# Antibody Fv variants against a DUF3859 domain-containing protein

The target is a DUF3859 domain-containing protein from Planctomycetota.

Target sequence: MAKRKRDIRIRTYGIYTKWDSDSKNLPKVAEITTSVRAVVDVEFGFVASIRGAKNERLEYRIDHPGILDAEGNRRPPFDGVVYVKTNDWNFYLGDTIWEPIADKLGPWHMSIRLGGEVVAEKTFQLYNHESLPG

Starting Fv, numbered sequentially along each chain: VH: EVQLVESGGGLVQPGGSLKLSCAASGFTFSDFLMNWVRQAPGKGLEWVARILIKLYKYDTYYADSVKDRFTISRDDSKNTAYLQMNNLKTEDTAVYYCARGIFSEDDRDDYWGQGTLVTVSS VL: QTVVTQEPSLTVSPGGTVTLTCGSSTGASLDDTNVNWVQQKPGQAPRGLIGSTDIRFSGTPARFSGSLLGGKAALTLSGVQPEDEAEYYCLLGIGPFWVFGGGTKLTVL

All structures and outcomes here are computed predictions, and none has been tested experimentally.

## 1. Heavy F103->M

Heavy F103, in CDR-H3, only grazes target I32. The binder bearing F103->M is predicted to engage the target less tightly than the starting design, which is retained. The variant cannot be placed reliably on the target. The ring may support the loop in a way that flexible methionine does not, since its marginal contact hardly explains the loss.

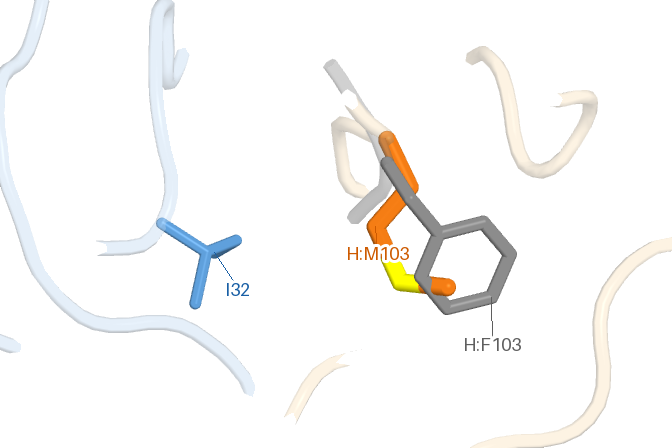
Heavy F103->M beside target I32, with the old side chain in gray, the new one in orange and the target in blue. Only one of the repeated predictions is pictured each time, with dashes for its possible hydrogen bonds; the text counts only contacts that most of the models share.

## 2. Heavy L55->Y

Heavy L55, in CDR-H2, rests against target V42. If L55->Y is introduced, binding is expected to weaken sharply, so the starting design stays. No dependable model of the complex emerges. A larger, more polar aromatic side chain may fit this spot less well than leucine.

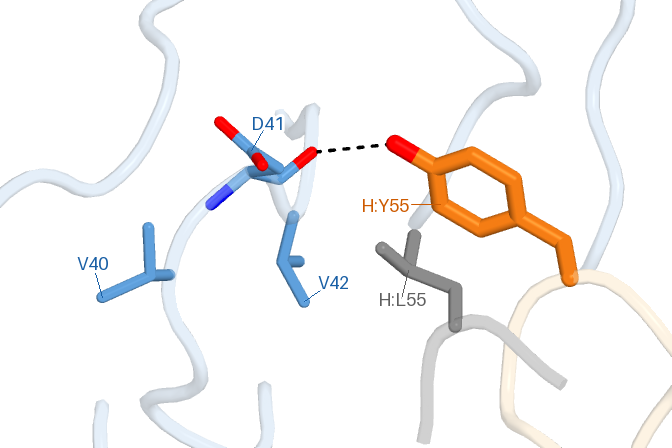
Heavy L55->Y with target V40, D41 and V42.

## 3. Heavy D59->Q/I102->M

Heavy D59, in CDR-H2, forms a salt bridge with target R37, while heavy I102, in CDR-H3, has no stable target contact. The D59->Q/I102->M variant's affinity is estimated to be far lower than that of the starting design, and neither mutation is kept. Its binding geometry is uncertain. Losing the charge opposite target R37 is a plausible cause, although the methionine may also contribute.

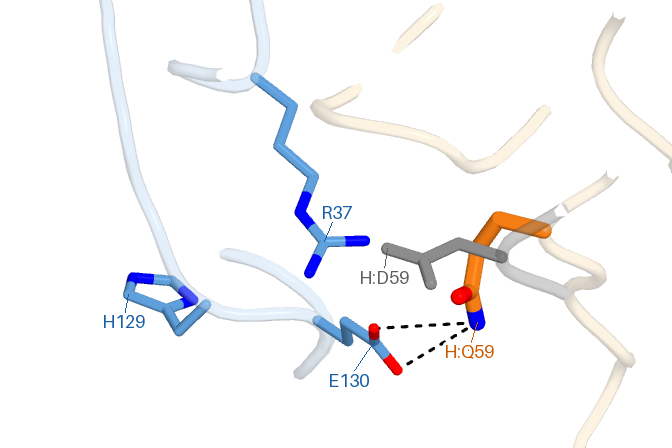
Heavy D59->Q with target R37, H129 and E130.

## 4. Heavy D31->Q/E105->Q

Heavy D31, in CDR-H1, pairs with the charge of target K28, and heavy E105, in CDR-H3, lies against target R11. In the prediction, the D31->Q/E105->Q variant seems to bind much less strongly than the starting design, and it is dropped. Its contacts cannot be assigned. Both mutations neutralize an acid beside a basic target residue, which probably reduces electrostatic attraction, but their separate costs are unknown.

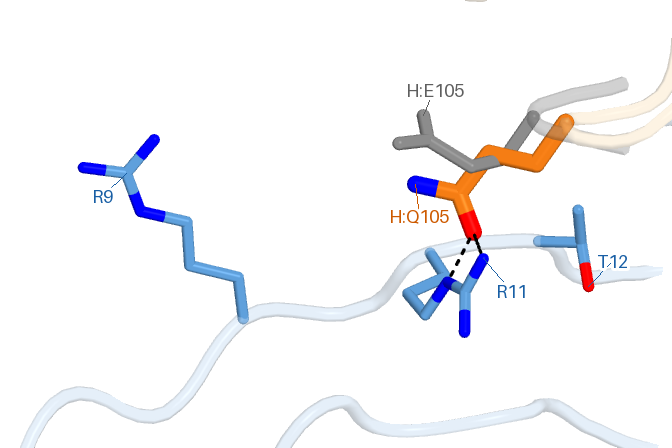
Heavy E105->Q with target R9, R11 and T12.

## 5. Heavy I102->V

This design removes one carbon from heavy I102, which makes no persistent contact with the target. Should the binder carry I102->V, its affinity is predicted to rise above that of the starting design, making this the best design so far. Heavy V102 sits against target A30 and E31. Valine remains hydrophobic and beta-branched, and its smaller size may let CDR-H3 settle closer to this target strand.

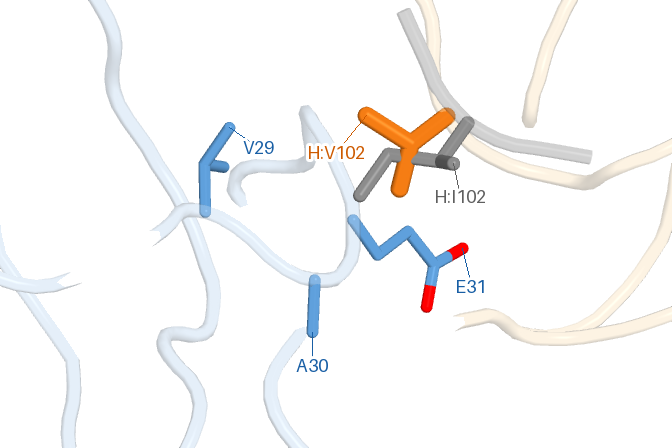
Heavy I102->V with target V29, A30 and E31.

## 6. Light N34->A/P96->E

Light N34, in CDR-L1, contacts target I32 and hydrogen-bonds to its backbone. Light P96, in CDR-L3, lies against target Y127 and P133. Judged against the best design so far, N34->A/P96->E confers greatly diminished predicted binding and is not carried forward. No bound arrangement is well supported. Alanine cannot make the side-chain hydrogen bond, and glutamate brings charge to a largely nonpolar patch, so either could be responsible.

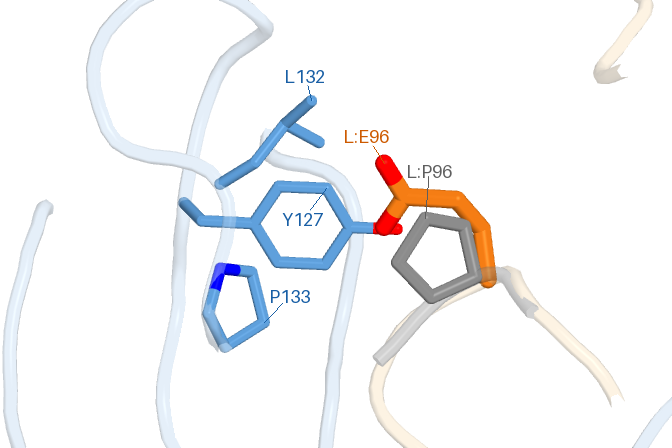
Light P96->E, laid onto the earlier design's pose, with target Y127, L132 and P133.

## 7. Heavy S104->D/light F97->A

Heavy S104, in CDR-H3, touches target I32, whereas light F97, in CDR-L3, has no consistent target contact. The binder bearing S104->D/F97->A is modelled as engaging the target less tightly than the best design so far, which stands. Heavy D104 gains a salt bridge to target K28, while heavy D31 loses its own. The new acid may merely compete for the same lysine, and removing the light-chain ring may cost internal support.

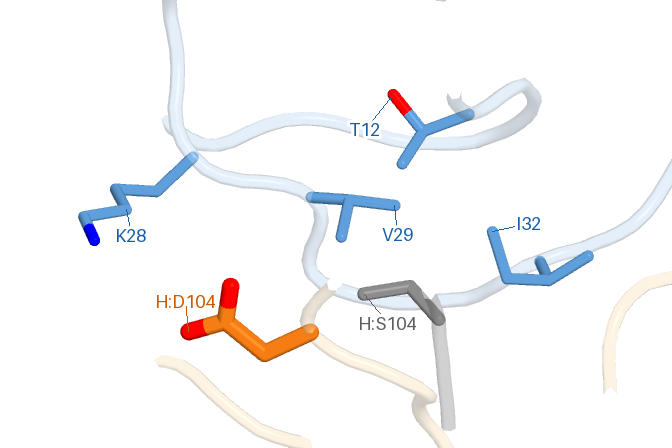
Heavy S104->D with target T12, K28, V29 and I32.

## 8. Heavy F103->Y/light G95->R

Heavy F103 brushes target I32, and light G95, in CDR-L3, lies just within reach of target T33, S35 and P133. If F103->Y/G95->R is introduced, binding is predicted to weaken greatly relative to the best design so far, and the pair is set aside. The variant's position on the target is unresolved. Arginine may crowd the space that glycine leaves open, although the tyrosine cannot be cleared of blame.

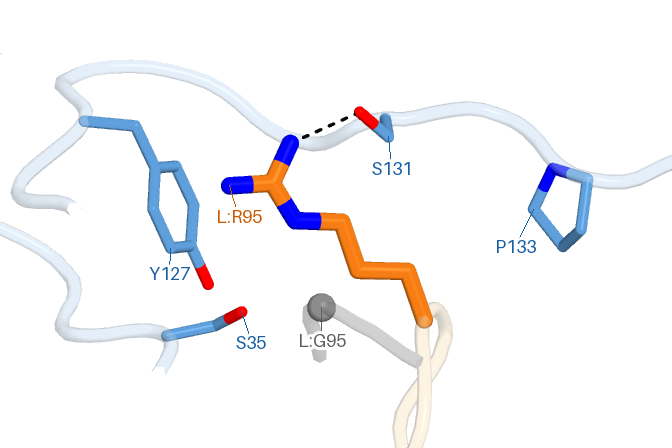
Light G95->R with target S35, Y127, S131 and P133.

## 9. Light D32->A

Light D32, in CDR-L1, hydrogen-bonds through its backbone to target T34 and forms a salt bridge with target K122. The D32->A variant's affinity is estimated to be far below that of the best design so far, so aspartate stays. The model gives no trustworthy complex. Because alanine retains the backbone groups, the loss probably reflects the carboxylate's role in attracting the target or shaping the loop.

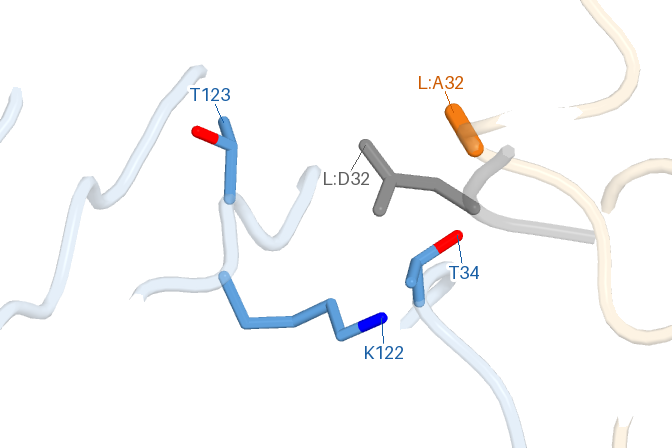
Light D32->A with target T34, K122 and T123.

## 10. Heavy F32->W/L52->Y

Heavy F32, in CDR-H1, leans on target K28, and heavy L52, in CDR-H2, has no lasting target contact. From the modelling, it seems that the F32->W/L52->Y variant binds more strongly than the best design so far, and both mutations join heavy V102.

Heavy Y52 lies against target E31 and hydrogen-bonds to it. Heavy W32 only skims target K28, and heavy D59 loses a hydrogen bond to target H129. Tyrosine's reach and hydroxyl suit a glutamate partner and offer a plausible explanation, but neither mutation is tested alone.

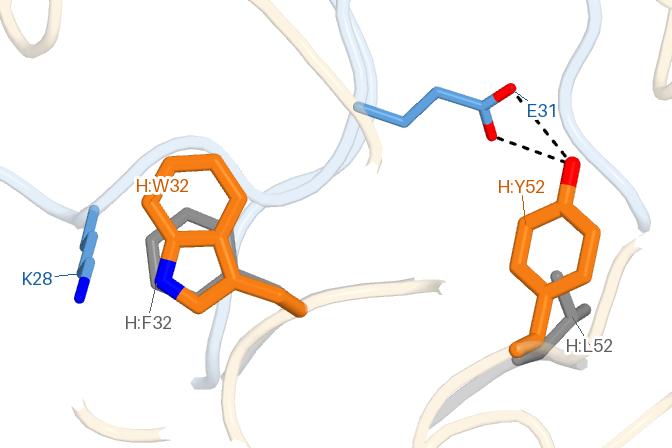
Heavy F32->W/L52->Y with target K28 and E31.

## 11. Heavy L33->K/light P96->A

Heavy L33, in CDR-H1, sits against target E31, and light P96 against target P133. Should the binder carry L33->K/P96->A, its affinity is expected to fall far below that of the best design so far, so both are discarded. No clear binding mode is found. Lysine could in principle pair with target E31, but heavy R50 and Y52 already engage that acid. Alanine may also loosen a loop that proline constrains.

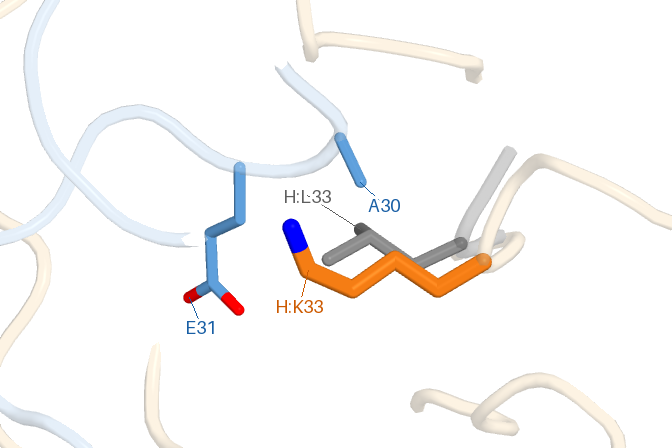
Heavy L33->K with target A30 and E31.

## 12. Light G95->L

Light G95 makes glancing contact with target E31, T33, S35 and P133. Judged against the best design so far, G95->L confers much weaker computed binding, and glycine is retained. As with the arginine variant in design 8, the complex cannot be modelled with confidence. Both results suggest that the position lacks room for a large side chain or needs a backbone shape that favors glycine.

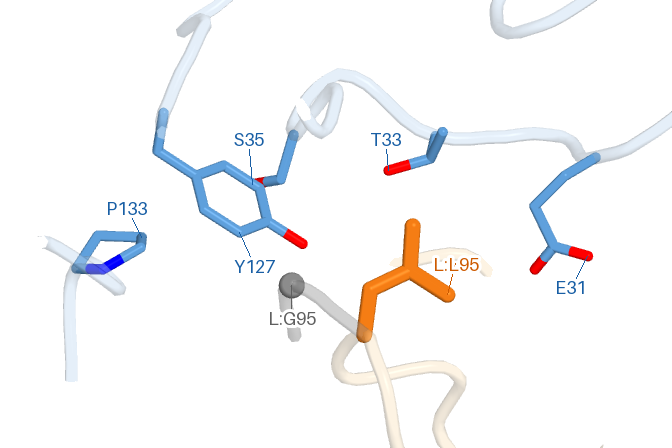
Light G95->L with target E31, T33, S35, Y127 and P133.

## 13. Heavy W32->Y/I53->S

Heavy W32 has only marginal contact with target K28, as does heavy I53, in CDR-H2, with target A30. The binder bearing W32->Y/I53->S is predicted to engage the target more tightly than the best design so far, and takes its place.

Heavy Y32 both rests on target K28 and hydrogen-bonds to it. Heavy S53 has no stable target contact, while heavy Y56 gains contact with target V39. Tyrosine may suit lysine by offering a ring to its aliphatic stem and a hydroxyl to its amine, although the serine could also help by letting CDR-H2 adjust.

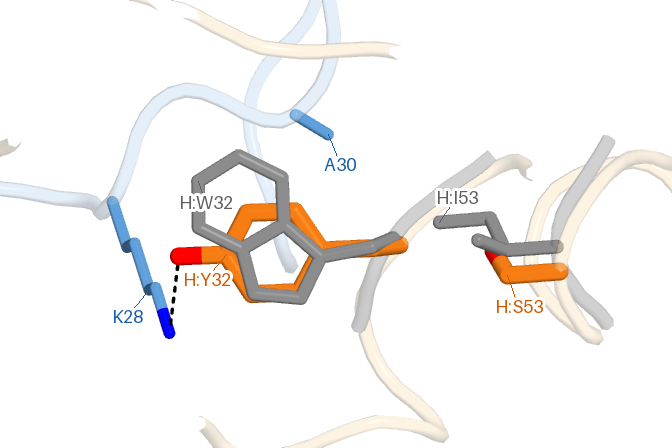
Heavy W32->Y/I53->S with target K28 and A30.

## 14. Heavy L55->Y/light S52->N

Heavy L55 now grazes target I15, Y16 and A30, and light S52, in CDR-L2, grazes target I32. If L55->Y/S52->N is introduced, binding is expected to weaken, leaving design 13 the best design so far.

Heavy Y55 meets target T17, and light N52 lightly touches target Y13 and I32. Heavy K57 gains contact with target V39, while light D32 exchanges its hydrogen bond to target T34 for a salt bridge with target K122. These changes suggest a less favorable seating of the Fv, and design 2 points to the tyrosine as a likely contributor.

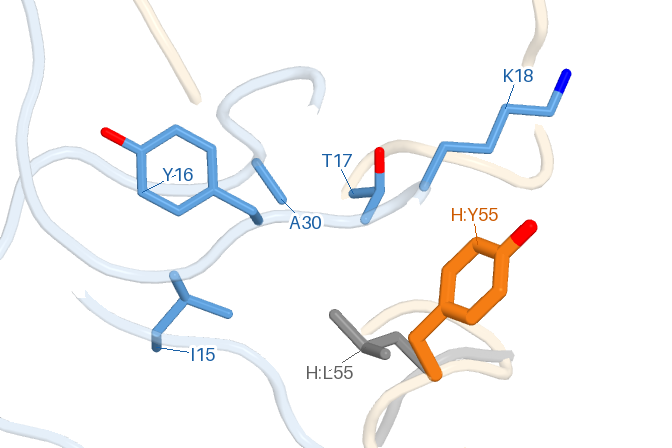
Heavy L55->Y with target I15, Y16, T17, K18 and A30.

## 15. Light D32->S

In the best design so far, the backbone of light D32 hydrogen-bonds to target T34. The D32->S variant's affinity is estimated to be much lower than that design's, and the mutation is rejected. Serine preserves the backbone bond, but heavy Y32 loses its hydrogen bond to target K28. The local contacts do not explain so large a drop. Together with design 9, it suggests that the aspartate side chain itself matters.

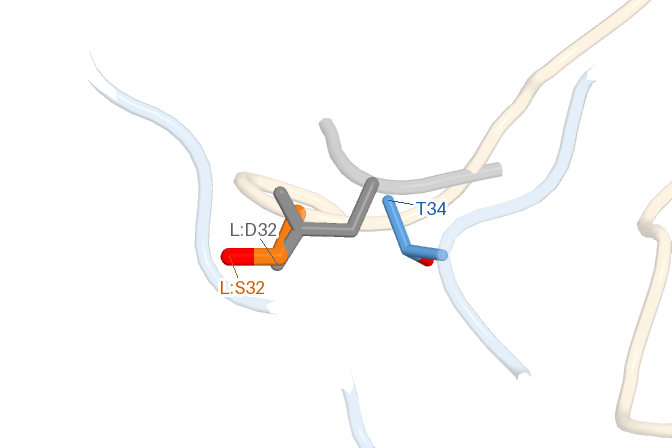
Light D32->S with target T34.

## 16. Heavy Y56->L/F103->Y

Heavy Y56, in CDR-H2, nestles among target I15, R37, V39 and V42 and hydrogen-bonds to the backbone of that arginine. Heavy F103 just reaches target I32. The modelled Y56->L/F103->Y variant seems to bind less strongly than the best design so far and is not kept.

Heavy L56 loses the hydrogen bond and the contact with target V39, while heavy Y103 presses on target I32, which light N34 no longer lies against. Heavy K57 gains contact with target V39, and heavy D59 touches and hydrogen-bonds to target H129. However, heavy Y32 loses its hydrogen bond to target K28, and heavy E105 its salt bridge to target R9. The lost polar interactions probably outweigh the gains.

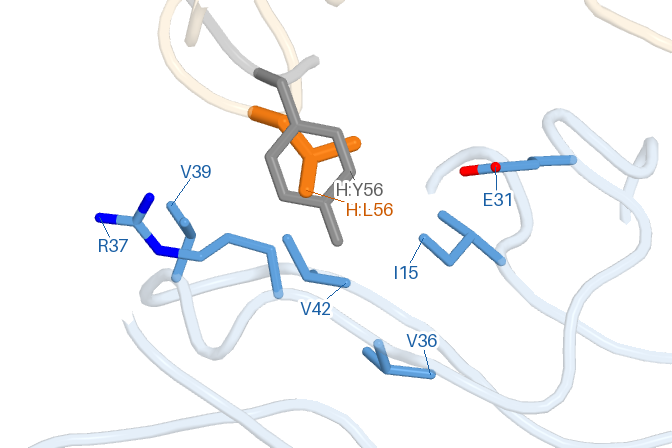
Heavy Y56->L with target I15, E31, V36, R37, V39 and V42.

## 17. Heavy R50->S/light P96->I

Heavy R50, in CDR-H2, forms a salt bridge with target E31, and light P96 rests on target P133. Should the binder carry R50->S/P96->I, its affinity is predicted to fall steeply from that of the best design so far, which is retained. The variant has no well-defined placement. Serine cannot replace arginine's charge or reach, and isoleucine may reshape CDR-L3, so both are possible causes.

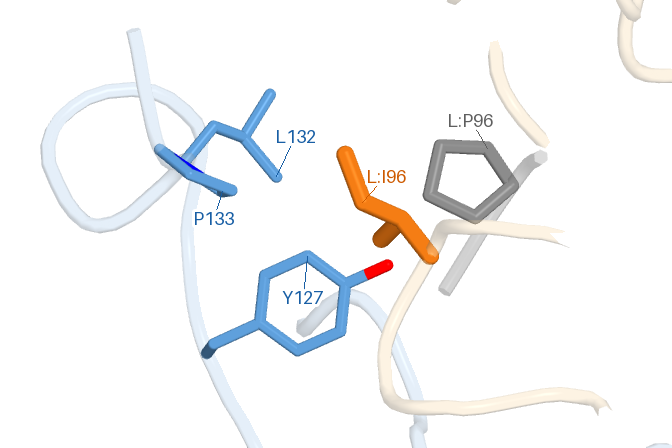
Light P96->I with target Y127, L132 and P133.

## Final design and target preferences

Design 13 ranks highest overall, with far stronger predicted binding than the starting design and a confidently modelled interface. It differs from the start by heavy F32->Y/L52->Y/I53->S/I102->V.

Final Fv: VH: EVQLVESGGGLVQPGGSLKLSCAASGFTFSDYLMNWVRQAPGKGLEWVARIYSKLYKYDTYYADSVKDRFTISRDDSKNTAYLQMNNLKTEDTAVYYCARGVFSEDDRDDYWGQGTLVTVSS VL: QTVVTQEPSLTVSPGGTVTLTCGSSTGASLDDTNVNWVQQKPGQAPRGLIGSTDIRFSGTPARFSGSLLGGKAALTLSGVQPEDEAEYYCLLGIGPFWVFGGGTKLTVL

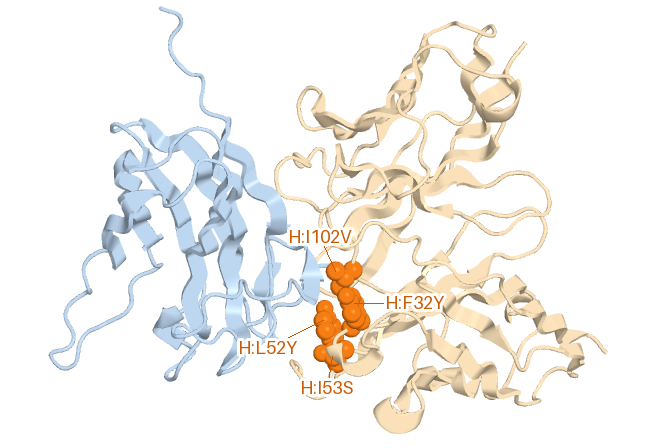
The final complex, with the target in pale blue, the binder in pale orange and the side chains that differ from the start as orange spheres.

The predictions favor a binder that closely covers target K28 through I32. Target K28 takes an acid at heavy 31 and a tyrosine at heavy 32. Target E31 takes arginine at heavy 50, tyrosine at heavy 52 and leucine at heavy 33. A compact valine at heavy 102 fits against target A30, while heavy S104 and the amide of light N34 meet target I32.

Around this segment, the favored design sets acids opposite arginines: heavy D59 faces target R37, heavy E105 target R9, and heavy D106 target R11. Heavy Y56 supplies a ring for target I15, V39 and V42 and, like heavy framework residue Y61, hydrogen-bonds to target R37. The light chain does best with aspartate at 32, glycine at 95 and proline at 96, the last against target P133.

The predictions argue against replacing light D32 with a small neutral residue, adding bulk at light 95, or placing tyrosine at heavy 55 or methionine at heavy 103. With less certainty, because the mutations come in pairs, they also disfavor neutralizing the heavy chain's salt bridges, replacing light P96, and adding a charge beside a target residue that already has a partner.